The target is the DUF3907 domain-containing protein from Bacillaceae.

Target sequence: MGNDLVKRQLQFTMDNMEQAAEELRSFLNEATLTNLIAEGSETSEEDFQLILDQFRRLLVFFDEGRESGNLLLRSENFRKSAAEKTLYWIFHQCVEEFFQPHFDIWYEDSRAAYTGKNAIRFRTEVPQKIKEIVKVIEGPLQEVREELEYYETDYRTKVKQRESK

Starting binder, a minibinder of 89 residues: MDIFEEFKEVLREYIEIVEKSDVKKKGFYVRDLYYFIDFVEVLEEILEGPDDEDVQKILEKVARNYRRLFREIDELYERMRDDDDDDDD

Co-folded model of the target and the binder:
């Protein structure tokens, strides 16, 4: 892809990741296990802990992706190859990790998949505040997922072809 | 060994600690450490040039984001040392 396209994709990704990271950060600063349990949810303490741990993981990944992308955008000479590697990392470690988490603590409902509009479901009952924060960050992450579709499969295939000559 | 390789080796040592421990959900810890190694490789790609002081600062800043992970694994290591009658070869 050309330098201008990759640079615009990186900027678009940074803007959406910032939105998601700041909303998630705000939620985590206010959330405590005690406060969420006190809302009368039937969610077990173990399930709450798993969900909160996943949110904390995602925030770390979001912050790392933003730092890397902003370093590239700040550079005097834009480095397309490094930017593509960064966008590849963001797609998999931020976006895919949200929509398809490794521990199956939530999932994307196939009937609403790829809409970015309340498609995430939990396998157990959770407090409304948890449903709300997932819904809030879903939109920006869906925007990134659509913009970075190339990095789902095509980027890795293209890199392998270059290395295999 | 350069600073990126030194840092990745530290992360691999943490993976070994987790794998030798009796912690539940080892896969969760190991996956986080591999993601961190992947991120160091991204930084290695984007931080080209000779400014080692800036690289050191960035790596230290990133490592602070994983403070809880490192603390938990350090605690696993200390428990393994206290339980020195185990065969952990």
């Amino acid at each position: 892809m050309g330098n201008d396209l990759v640079k615009r994709q990186l900027q678009f990704t940074m803007d959406n990741m910032e939105q998601a990271a700041e909303e998630l950060r705000s939620f985590l600063n206010e959330a405590t296990l005690t406060n969420l349990i006190a809302e009368g949810s039937e969610t077990s303490e173990e399930d709450f802990q798993l969900i909160l741990d996943q949110f904390r993981r995602l925030l770390v990944f979001f912050d790392e992706g933003r730092e890397s992308g902003n370093l590239l955008l700040r550079s005097e000479n834009f480095r397309k190859s490094a930017a593509e590697k960064t966008l590849y990392w963001i797609f998999h470690q931020c976006v895919e990790e949200f929509f398809q988490p490794h521990f199956d603590i939530w999932y994307e409902d196939s009937r609403a998949a790829y809409t970015g509009k309340n498609a995430i479901r939990f396998r157990t009952e959770v407090p409304q505040k948890i449903k709300e924060i997932v819904k809030v960050i879903e939109g920006p992450l869906q925007e990134v997922r659509e913009e970075l579709e190339y990095y789902e499969t095509d980027y890795r295939t293209k890199v392998k072809q270059r290395e295999s000559k | 060994m350069d600073i990126f390789e030194e840092f990745k080796e530290v992360l691999r040592e943490y993976i070994e600690i987790v794998e030798k421990s009796d912690v539940k959900k080892k896969g969760f810890y190991v996956r986080d450490l591999y993601y961190f190694i992947d991120f160091v490789e991204v930084l290695e790609e984007i931080l080209e040039g000779p400014d080692d002081e800036d690289v050191q600062k960035i790596l230290e800043k990133v490592a602070r984001n994983y403070r809880r992970l490192f603390r938990e694994i350090d605690e696993l290591y200390e428990r393994m040392r206290d339980d020195d009658d185990d065969d952990d070869d």

Structures and binding effects alike are computed by a prediction model, and none has been confirmed by experiment.

**Trial 1: leucine in place of Ile58**

The starting binder is the first template. The substitution places leucine at Ile58, on the binder's third helix, where the isoleucine makes no steady contact with the target. The predicted effect on binding, judged against the template, is a large improvement, and the leucine variant becomes the new template. Leu58 now packs against the target's Glu67 and Ser68. Elsewhere, the backbone of Tyr35 hydrogen-bonds to Trp89, Phe39 reaches Ser68, and Glu48 hydrogen-bonds to Ser75. Leucine and isoleucine are equally greasy, so the likely gain is one of shape: the differently branched side chain reaches a surface that isoleucine misses.

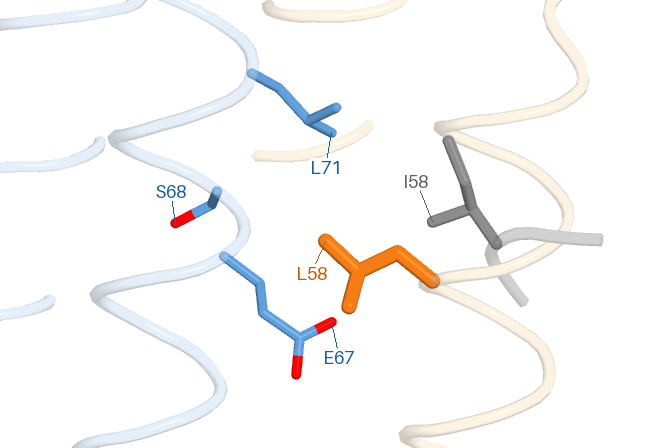
Close-up of leucine (orange) in place of Ile58 (gray), with the target's Glu67, Ser68 and Leu71 in blue. Throughout, dashed lines are the polar contacts of just the one model drawn; the text follows the consensus of the predictions, so the two can differ.

**Trial 2: threonine in place of Asp54**

Asp54 lies near the start of the binder's third helix and packs against the target's Leu71. Following its replacement by threonine, the binder is predicted to bind the target much less tightly, and the template stands. Thr54 has no steady contact with the target. Three contacts elsewhere also disappear: the Tyr35 backbone bond to Trp89, Phe39 on Ser68, and Leu58 on Glu67. The loss of one small contact hardly accounts for so large an effect. Aspartate often stabilizes the start of a helix, which may contribute, but the contacts do not settle the matter.

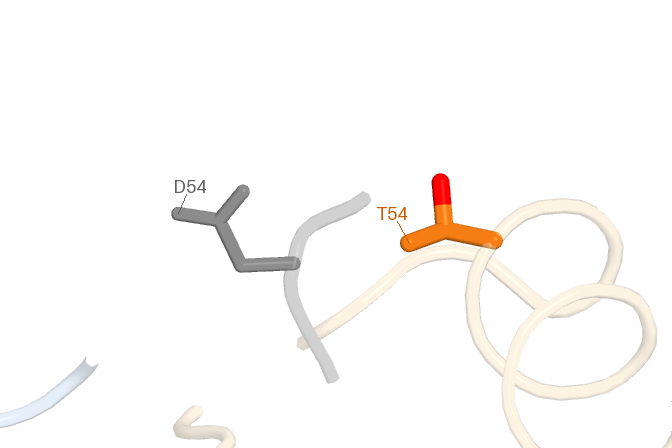
Close-up of threonine in place of Asp54, with the earlier binder laid onto the new pose; no target residue lies close enough to be drawn.

**Trial 3: serine in place of Glu45**

Glu45, on the binder's second helix, packs against the target's Ala82 and Lys85. Taken on its own, serine here appears to be neutral for predicted binding, and the template is kept. Ser45 packs against the same two target residues. In the template, Glu45 forms no salt bridge with Lys85 despite its charge, which probably explains why little is lost with the carboxylate.

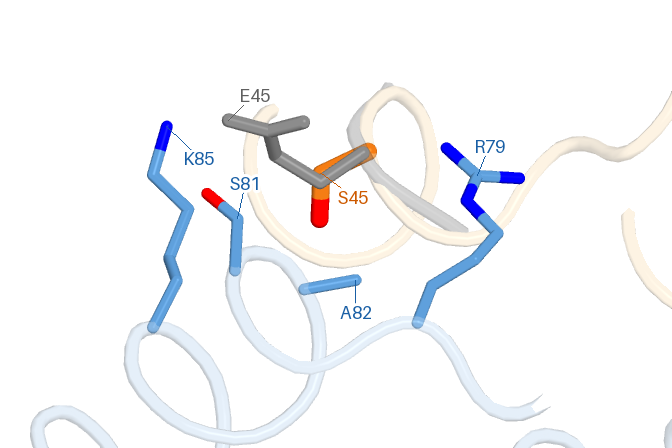
Close-up of serine in place of Glu45, with the target's Arg79, Ser81, Ala82 and Lys85.

**Trial 4: leucine in place of Glu48**

Glu48 sits in the loop after the second helix. It packs against the target's Arg79, forms a salt bridge with it, and hydrogen-bonds to Ser75. Following the change to leucine, predicted binding is reduced, and the template is unchanged. Leu48 still packs against Arg79 but can form neither the salt bridge nor the hydrogen bond. An uncharged, nonpolar side chain is probably a poor partner for an arginine that had an acid beside it.

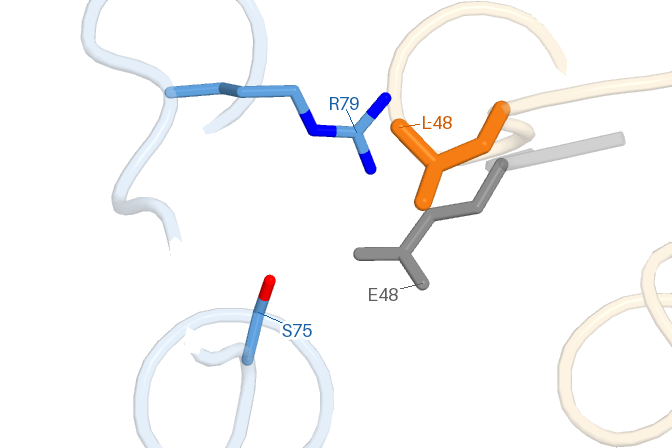
Close-up of leucine in place of Glu48, with the target's Ser75 and Arg79.

**Trial 5: asparagine in place of Lys61**

Lys61, on the third helix, packs against the target's Glu67 and forms a salt bridge with it. Mutant: asparagine in place of Lys61; predicted classification: strongly affinity-reducing. The template stands. The model does not settle on a position for Asn61. Asparagine is shorter than lysine and carries no charge, so the likely cost is the attraction to Glu67.

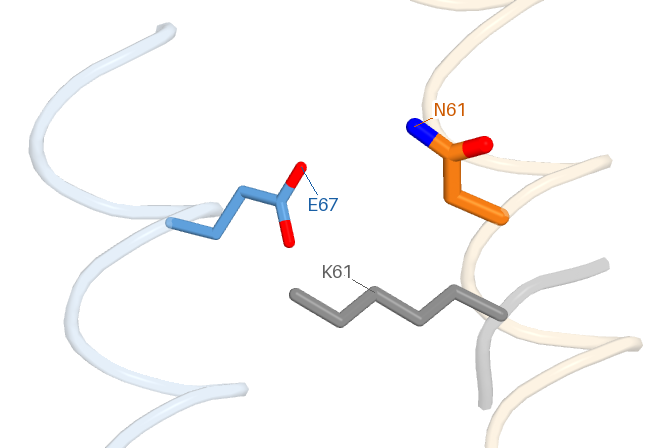
Close-up of asparagine in place of Lys61, with the target's Glu67.

**Trial 6: leucine in place of Tyr35**

Tyr35, on the second helix, packs against the target's Phe61 and Gln93, while its backbone hydrogen-bonds to Trp89. The predicted effect of leucine here, judged against the template, is a large reduction, and the template is retained. Leu35 packs against Tyr88, Trp89 and His92 instead. Glu45 gains a salt bridge with Lys85 and hydrogen bonds to Arg79 and Ala82, but Phe39 loses Glu64 and Ser68, and Val42 loses Trp89. Leucine lacks the aromatic ring and hydroxyl of tyrosine, and its new contacts apparently do not compensate for the disturbance around it.

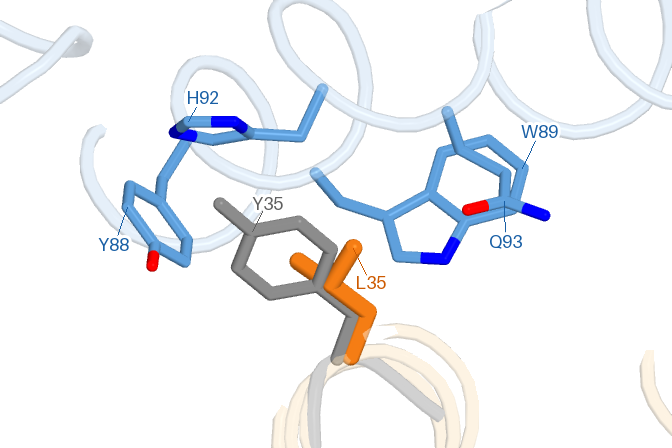
Close-up of leucine in place of Tyr35, with the earlier binder laid onto the new pose and the target's Tyr88, Trp89, His92 and Gln93.

**Trial 7: alanine in place of Val55**

Val55, near the start of the third helix, makes only marginal contact with the target's Leu71. Following its replacement by alanine, the binder is predicted to bind much less tightly, and the template does not change. Ala55 has no steady contact with the target. Glu48 also loses its hydrogen bond to Ser75, and both Leu58 and Lys61 lose their packing on Glu67. So slight a direct contact cannot explain the result. The smaller side chain may instead loosen the binder's own packing, though the contacts do not show this.

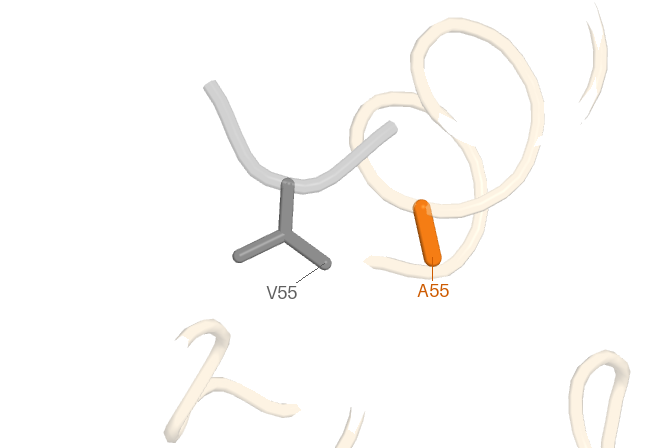
Close-up of alanine in place of Val55, with the earlier binder laid onto the new pose; no target residue lies close enough to be drawn.

**Trial 8: alanine in place of Val42**

Val42, in the middle of the second helix's contact surface, packs against the target's Lys85, Thr86 and Trp89. Taken on its own, alanine here appears to disfavor predicted binding strongly, and the template stands. Ala42 touches only Lys85. Tyr35 gains contact with His92, but its backbone bond to Trp89 is lost, as are the contacts of Phe28 with Phe103 and of Phe39 with Glu64. Alanine is probably too small to fill the space beside Thr86 and Trp89.

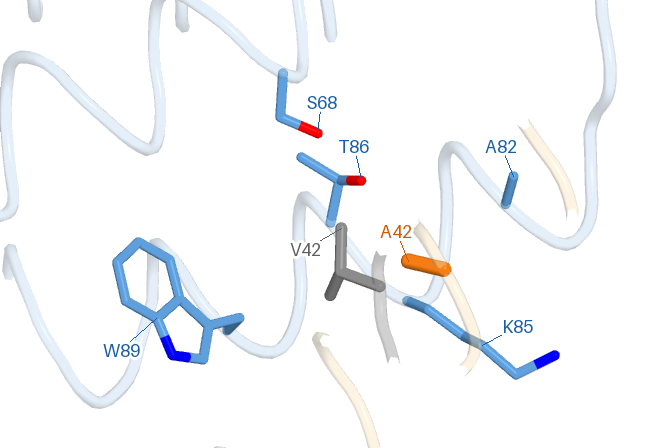
Close-up of alanine in place of Val42, with the target's Ser68, Ala82, Lys85, Thr86 and Trp89.

**Trial 9: histidine in place of Arg31 and aspartate in place of Glu45**

Both residues are on the second helix. Arg31 packs against the target's His102 and hydrogen-bonds to it; Glu45 packs against Ala82 and Lys85. Following the two substitutions, predicted binding is enhanced, and the double variant becomes the new template. His31 hydrogen-bonds to Gln93 and Glu97 and packs against Glu97 and His102. Asp45 keeps both earlier contacts and adds a salt bridge with Lys85. Tyr35 also packs against His92, and Asn65 hydrogen-bonds to Glu64. The added polar and charged pairings may account for the gain, but the two changes came together and their shares cannot be separated.

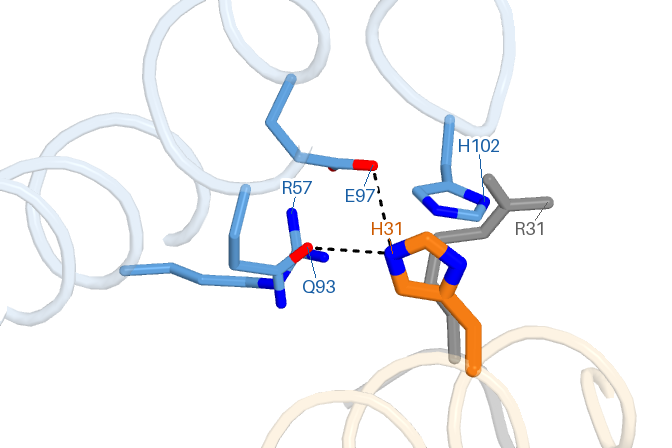
Close-up of histidine in place of Arg31, with the target's Arg57, Gln93, Glu97 and His102.

**Trial 10: aspartate in place of Glu48**

In the new template, loop residue Glu48 still packs against the target's Arg79, pairs with it in a salt bridge, and hydrogen-bonds to Ser75. Mutant: aspartate in place of Glu48; predicted classification: affinity-reducing. The template is kept. Asp48 has only a marginal contact with Arg79. His31 gains a hydrogen bond to His102, while Lys25 loses its packing on Phe103. Aspartate has the same charge but a shorter side chain, so reach is the likely shortfall.

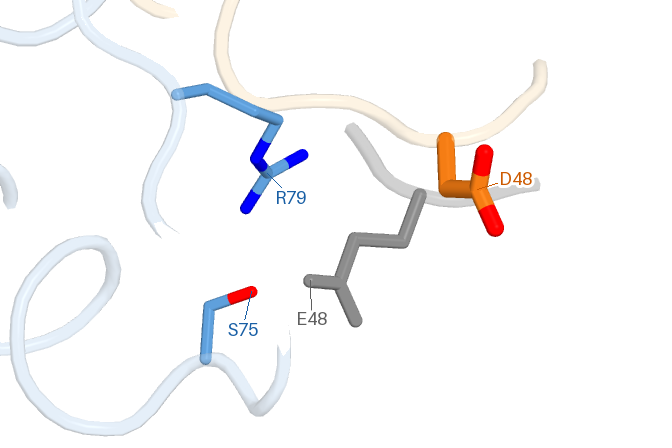
Close-up of aspartate in place of Glu48, with the target's Ser75 and Arg79.

**Trial 11: isoleucine in place of Val42**

In this template Val42 packs against the target's Lys85 and Thr86. The predicted effect of isoleucine, judged against the template, is an improvement, and the variant becomes the new template. Ile42 packs against Lys85 and Trp89. Arg68 gains a salt bridge with Asp53, while Asp45 loses its packing on Ala82 and Leu58 its packing on Ser68. The larger nonpolar side chain probably suits the surface beside Trp89.

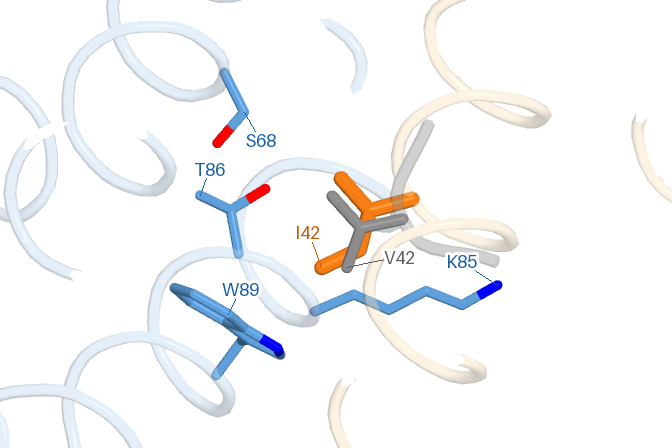
Close-up of isoleucine in place of Val42, with the target's Ser68, Lys85, Thr86 and Trp89.

**Trial 12: alanine in place of both His31 and Tyr35**

His31 hydrogen-bonds to the target's Gln93 and Glu97 and packs against Glu97 and His102. Tyr35 packs against Trp89, His92 and Gln93, with a backbone hydrogen bond to Trp89. Following the double substitution, the binder is predicted to bind less tightly, and the template stands. Ala31 keeps only His102; Ala35 packs against Phe61 and Gln93 and retains the backbone bond. Lys25 gains a salt bridge with Asp53, but Asp32 loses its hydrogen bond to Gln93 and Asn65 its bond to Glu64. Losing two ring-bearing side chains probably costs contact, though the pair cannot be divided.

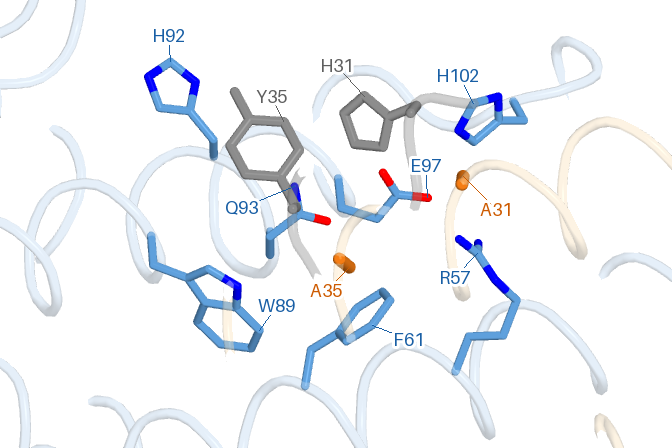
Close-up of alanine in place of His31 and Tyr35, with the target's Arg57, Phe61, Trp89, His92, Gln93, Glu97 and His102.

**Trial 13: glutamine in place of Phe39 and aspartate in place of Ile46**

Phe39 packs against the target's Glu64, Ser68 and Trp89. Ile46 packs against Ser68, Leu71 and Leu72, and its backbone hydrogen-bonds to Arg79. Taken as a pair, the substitutions appear to disfavor predicted binding strongly, and the template is unchanged. Neither new side chain is placed with confidence. Polar and charged groups probably fit poorly against Trp89 and the two leucines, but the result does not say which change matters more.

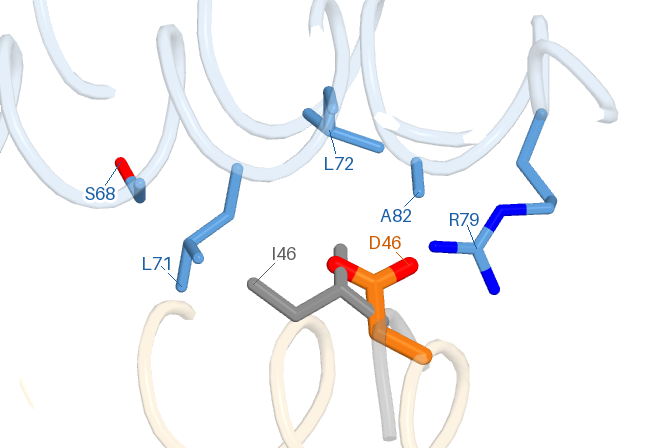
Close-up of aspartate in place of Ile46, laid onto the earlier design's pose, with the target's Ser68, Leu71, Leu72, Arg79 and Ala82.

**Trial 14: alanine in place of His31 and glutamate in place of Arg68**

His31 has the contacts described in trial 12; Arg68, on the third helix, forms a salt bridge with the target's Asp53. Following the two substitutions, predicted binding is greatly reduced, and the template stands. Neither new residue has a steady contact with the target. Leu58 gains packing on Ser68 and Leu71, but Asp32 and Asn65 lose hydrogen bonds and Tyr35 loses His92. Glutamate would repel Asp53 where arginine attracts it, a likely part of the cost, though the two changes are not separated.

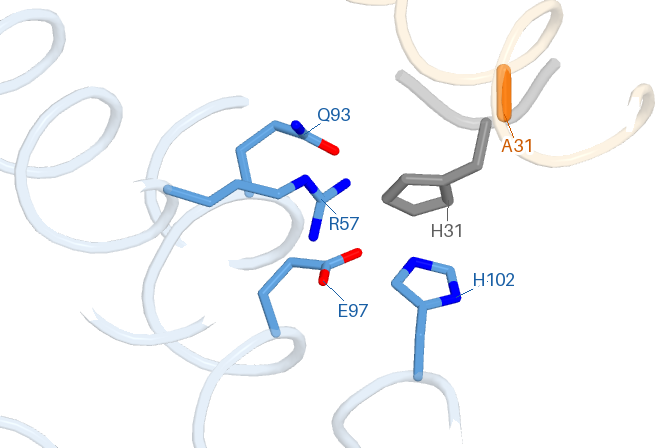
Close-up of alanine in place of His31, with the target's Arg57, Gln93, Glu97 and His102.

**Trial 15: arginine in place of Phe39**

Phe39 again starts from packing against the target's Glu64, Ser68 and Trp89. Mutant: arginine in place of Phe39; predicted classification: strongly affinity-reducing. The template is kept. Arg39 gains salt bridges with Glu64 and Glu67 and hydrogen bonds to Ser68 and the backbone of Glu64, and it still packs against Glu64 and Trp89. The contacts alone would suggest a better fit. Perhaps the new polar bonds do not repay the loss of a nonpolar aromatic ring.

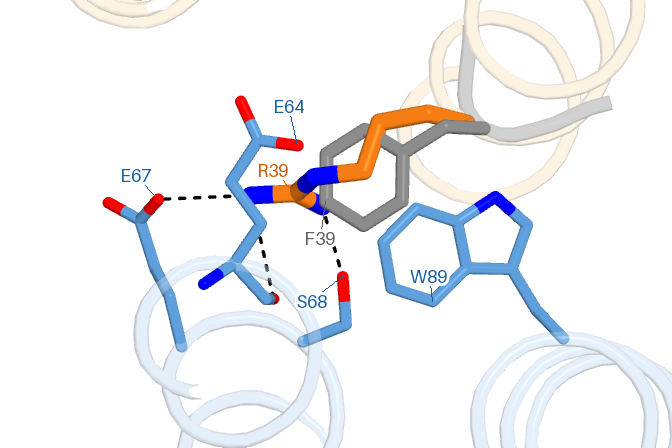
Close-up of arginine in place of Phe39, with the target's Glu64, Glu67, Ser68 and Trp89.

**Final design**

The best design overall is the template set in trial 11. It carries histidine at 31, isoleucine at 42, aspartate at 45 and leucine at 58, and is predicted to bind far better than the starting binder.

Final binder: MDIFEEFKEVLREYIEIVEKSDVKKKGFYVHDLYYFIDFVEILEDILEGPDDEDVQKLLEKVARNYRRLFREIDELYERMRDDDDDDDD

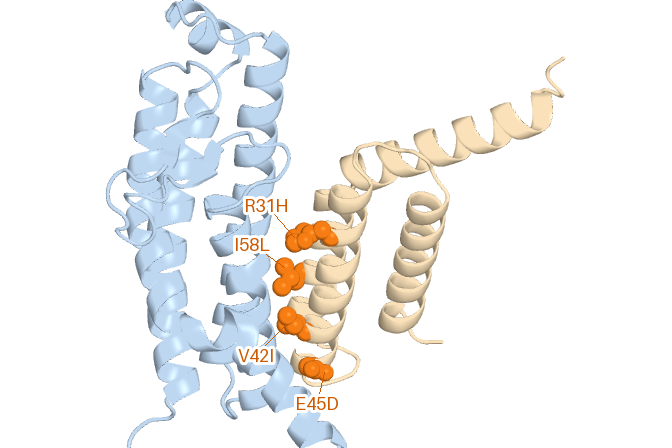
The whole final complex, with the target in pale blue, the binder in pale orange, and the side chains that differ from the start as orange spheres.

**What this target wants from a binder**

The predictions favor a nonpolar stripe along the binder's second helix, flanked by charges matched to the target. Position 42 favors a branched nonpolar side chain, with isoleucine ahead of valine and alanine far behind. Position 39 favors phenylalanine; arginine fares far worse despite its new bonds, and glutamine fails in a pair. Position 46 probably needs a nonpolar residue against Leu71 and Leu72, although aspartate was tried there only alongside glutamine at 39. Position 35 favors tyrosine over leucine, and position 58 leucine over isoleucine.

Among the charged positions, 61 favors lysine facing Glu67, and 48 favors glutamate facing Arg79, with both charge and length appearing to matter. Arginine at 68 suits Asp53, and histidine at 31 suits Gln93 and Glu97, but the evidence for both comes from paired changes. Position 45 is more tolerant: serine matches glutamate, and aspartate was tried only together with histidine at 31. Asp54 and Val55 are best left alone, even though their contacts do not explain why. The changes to avoid are shortened side chains at 42 and 48, lost charge at 48 and 61, and polar groups in the nonpolar stripe.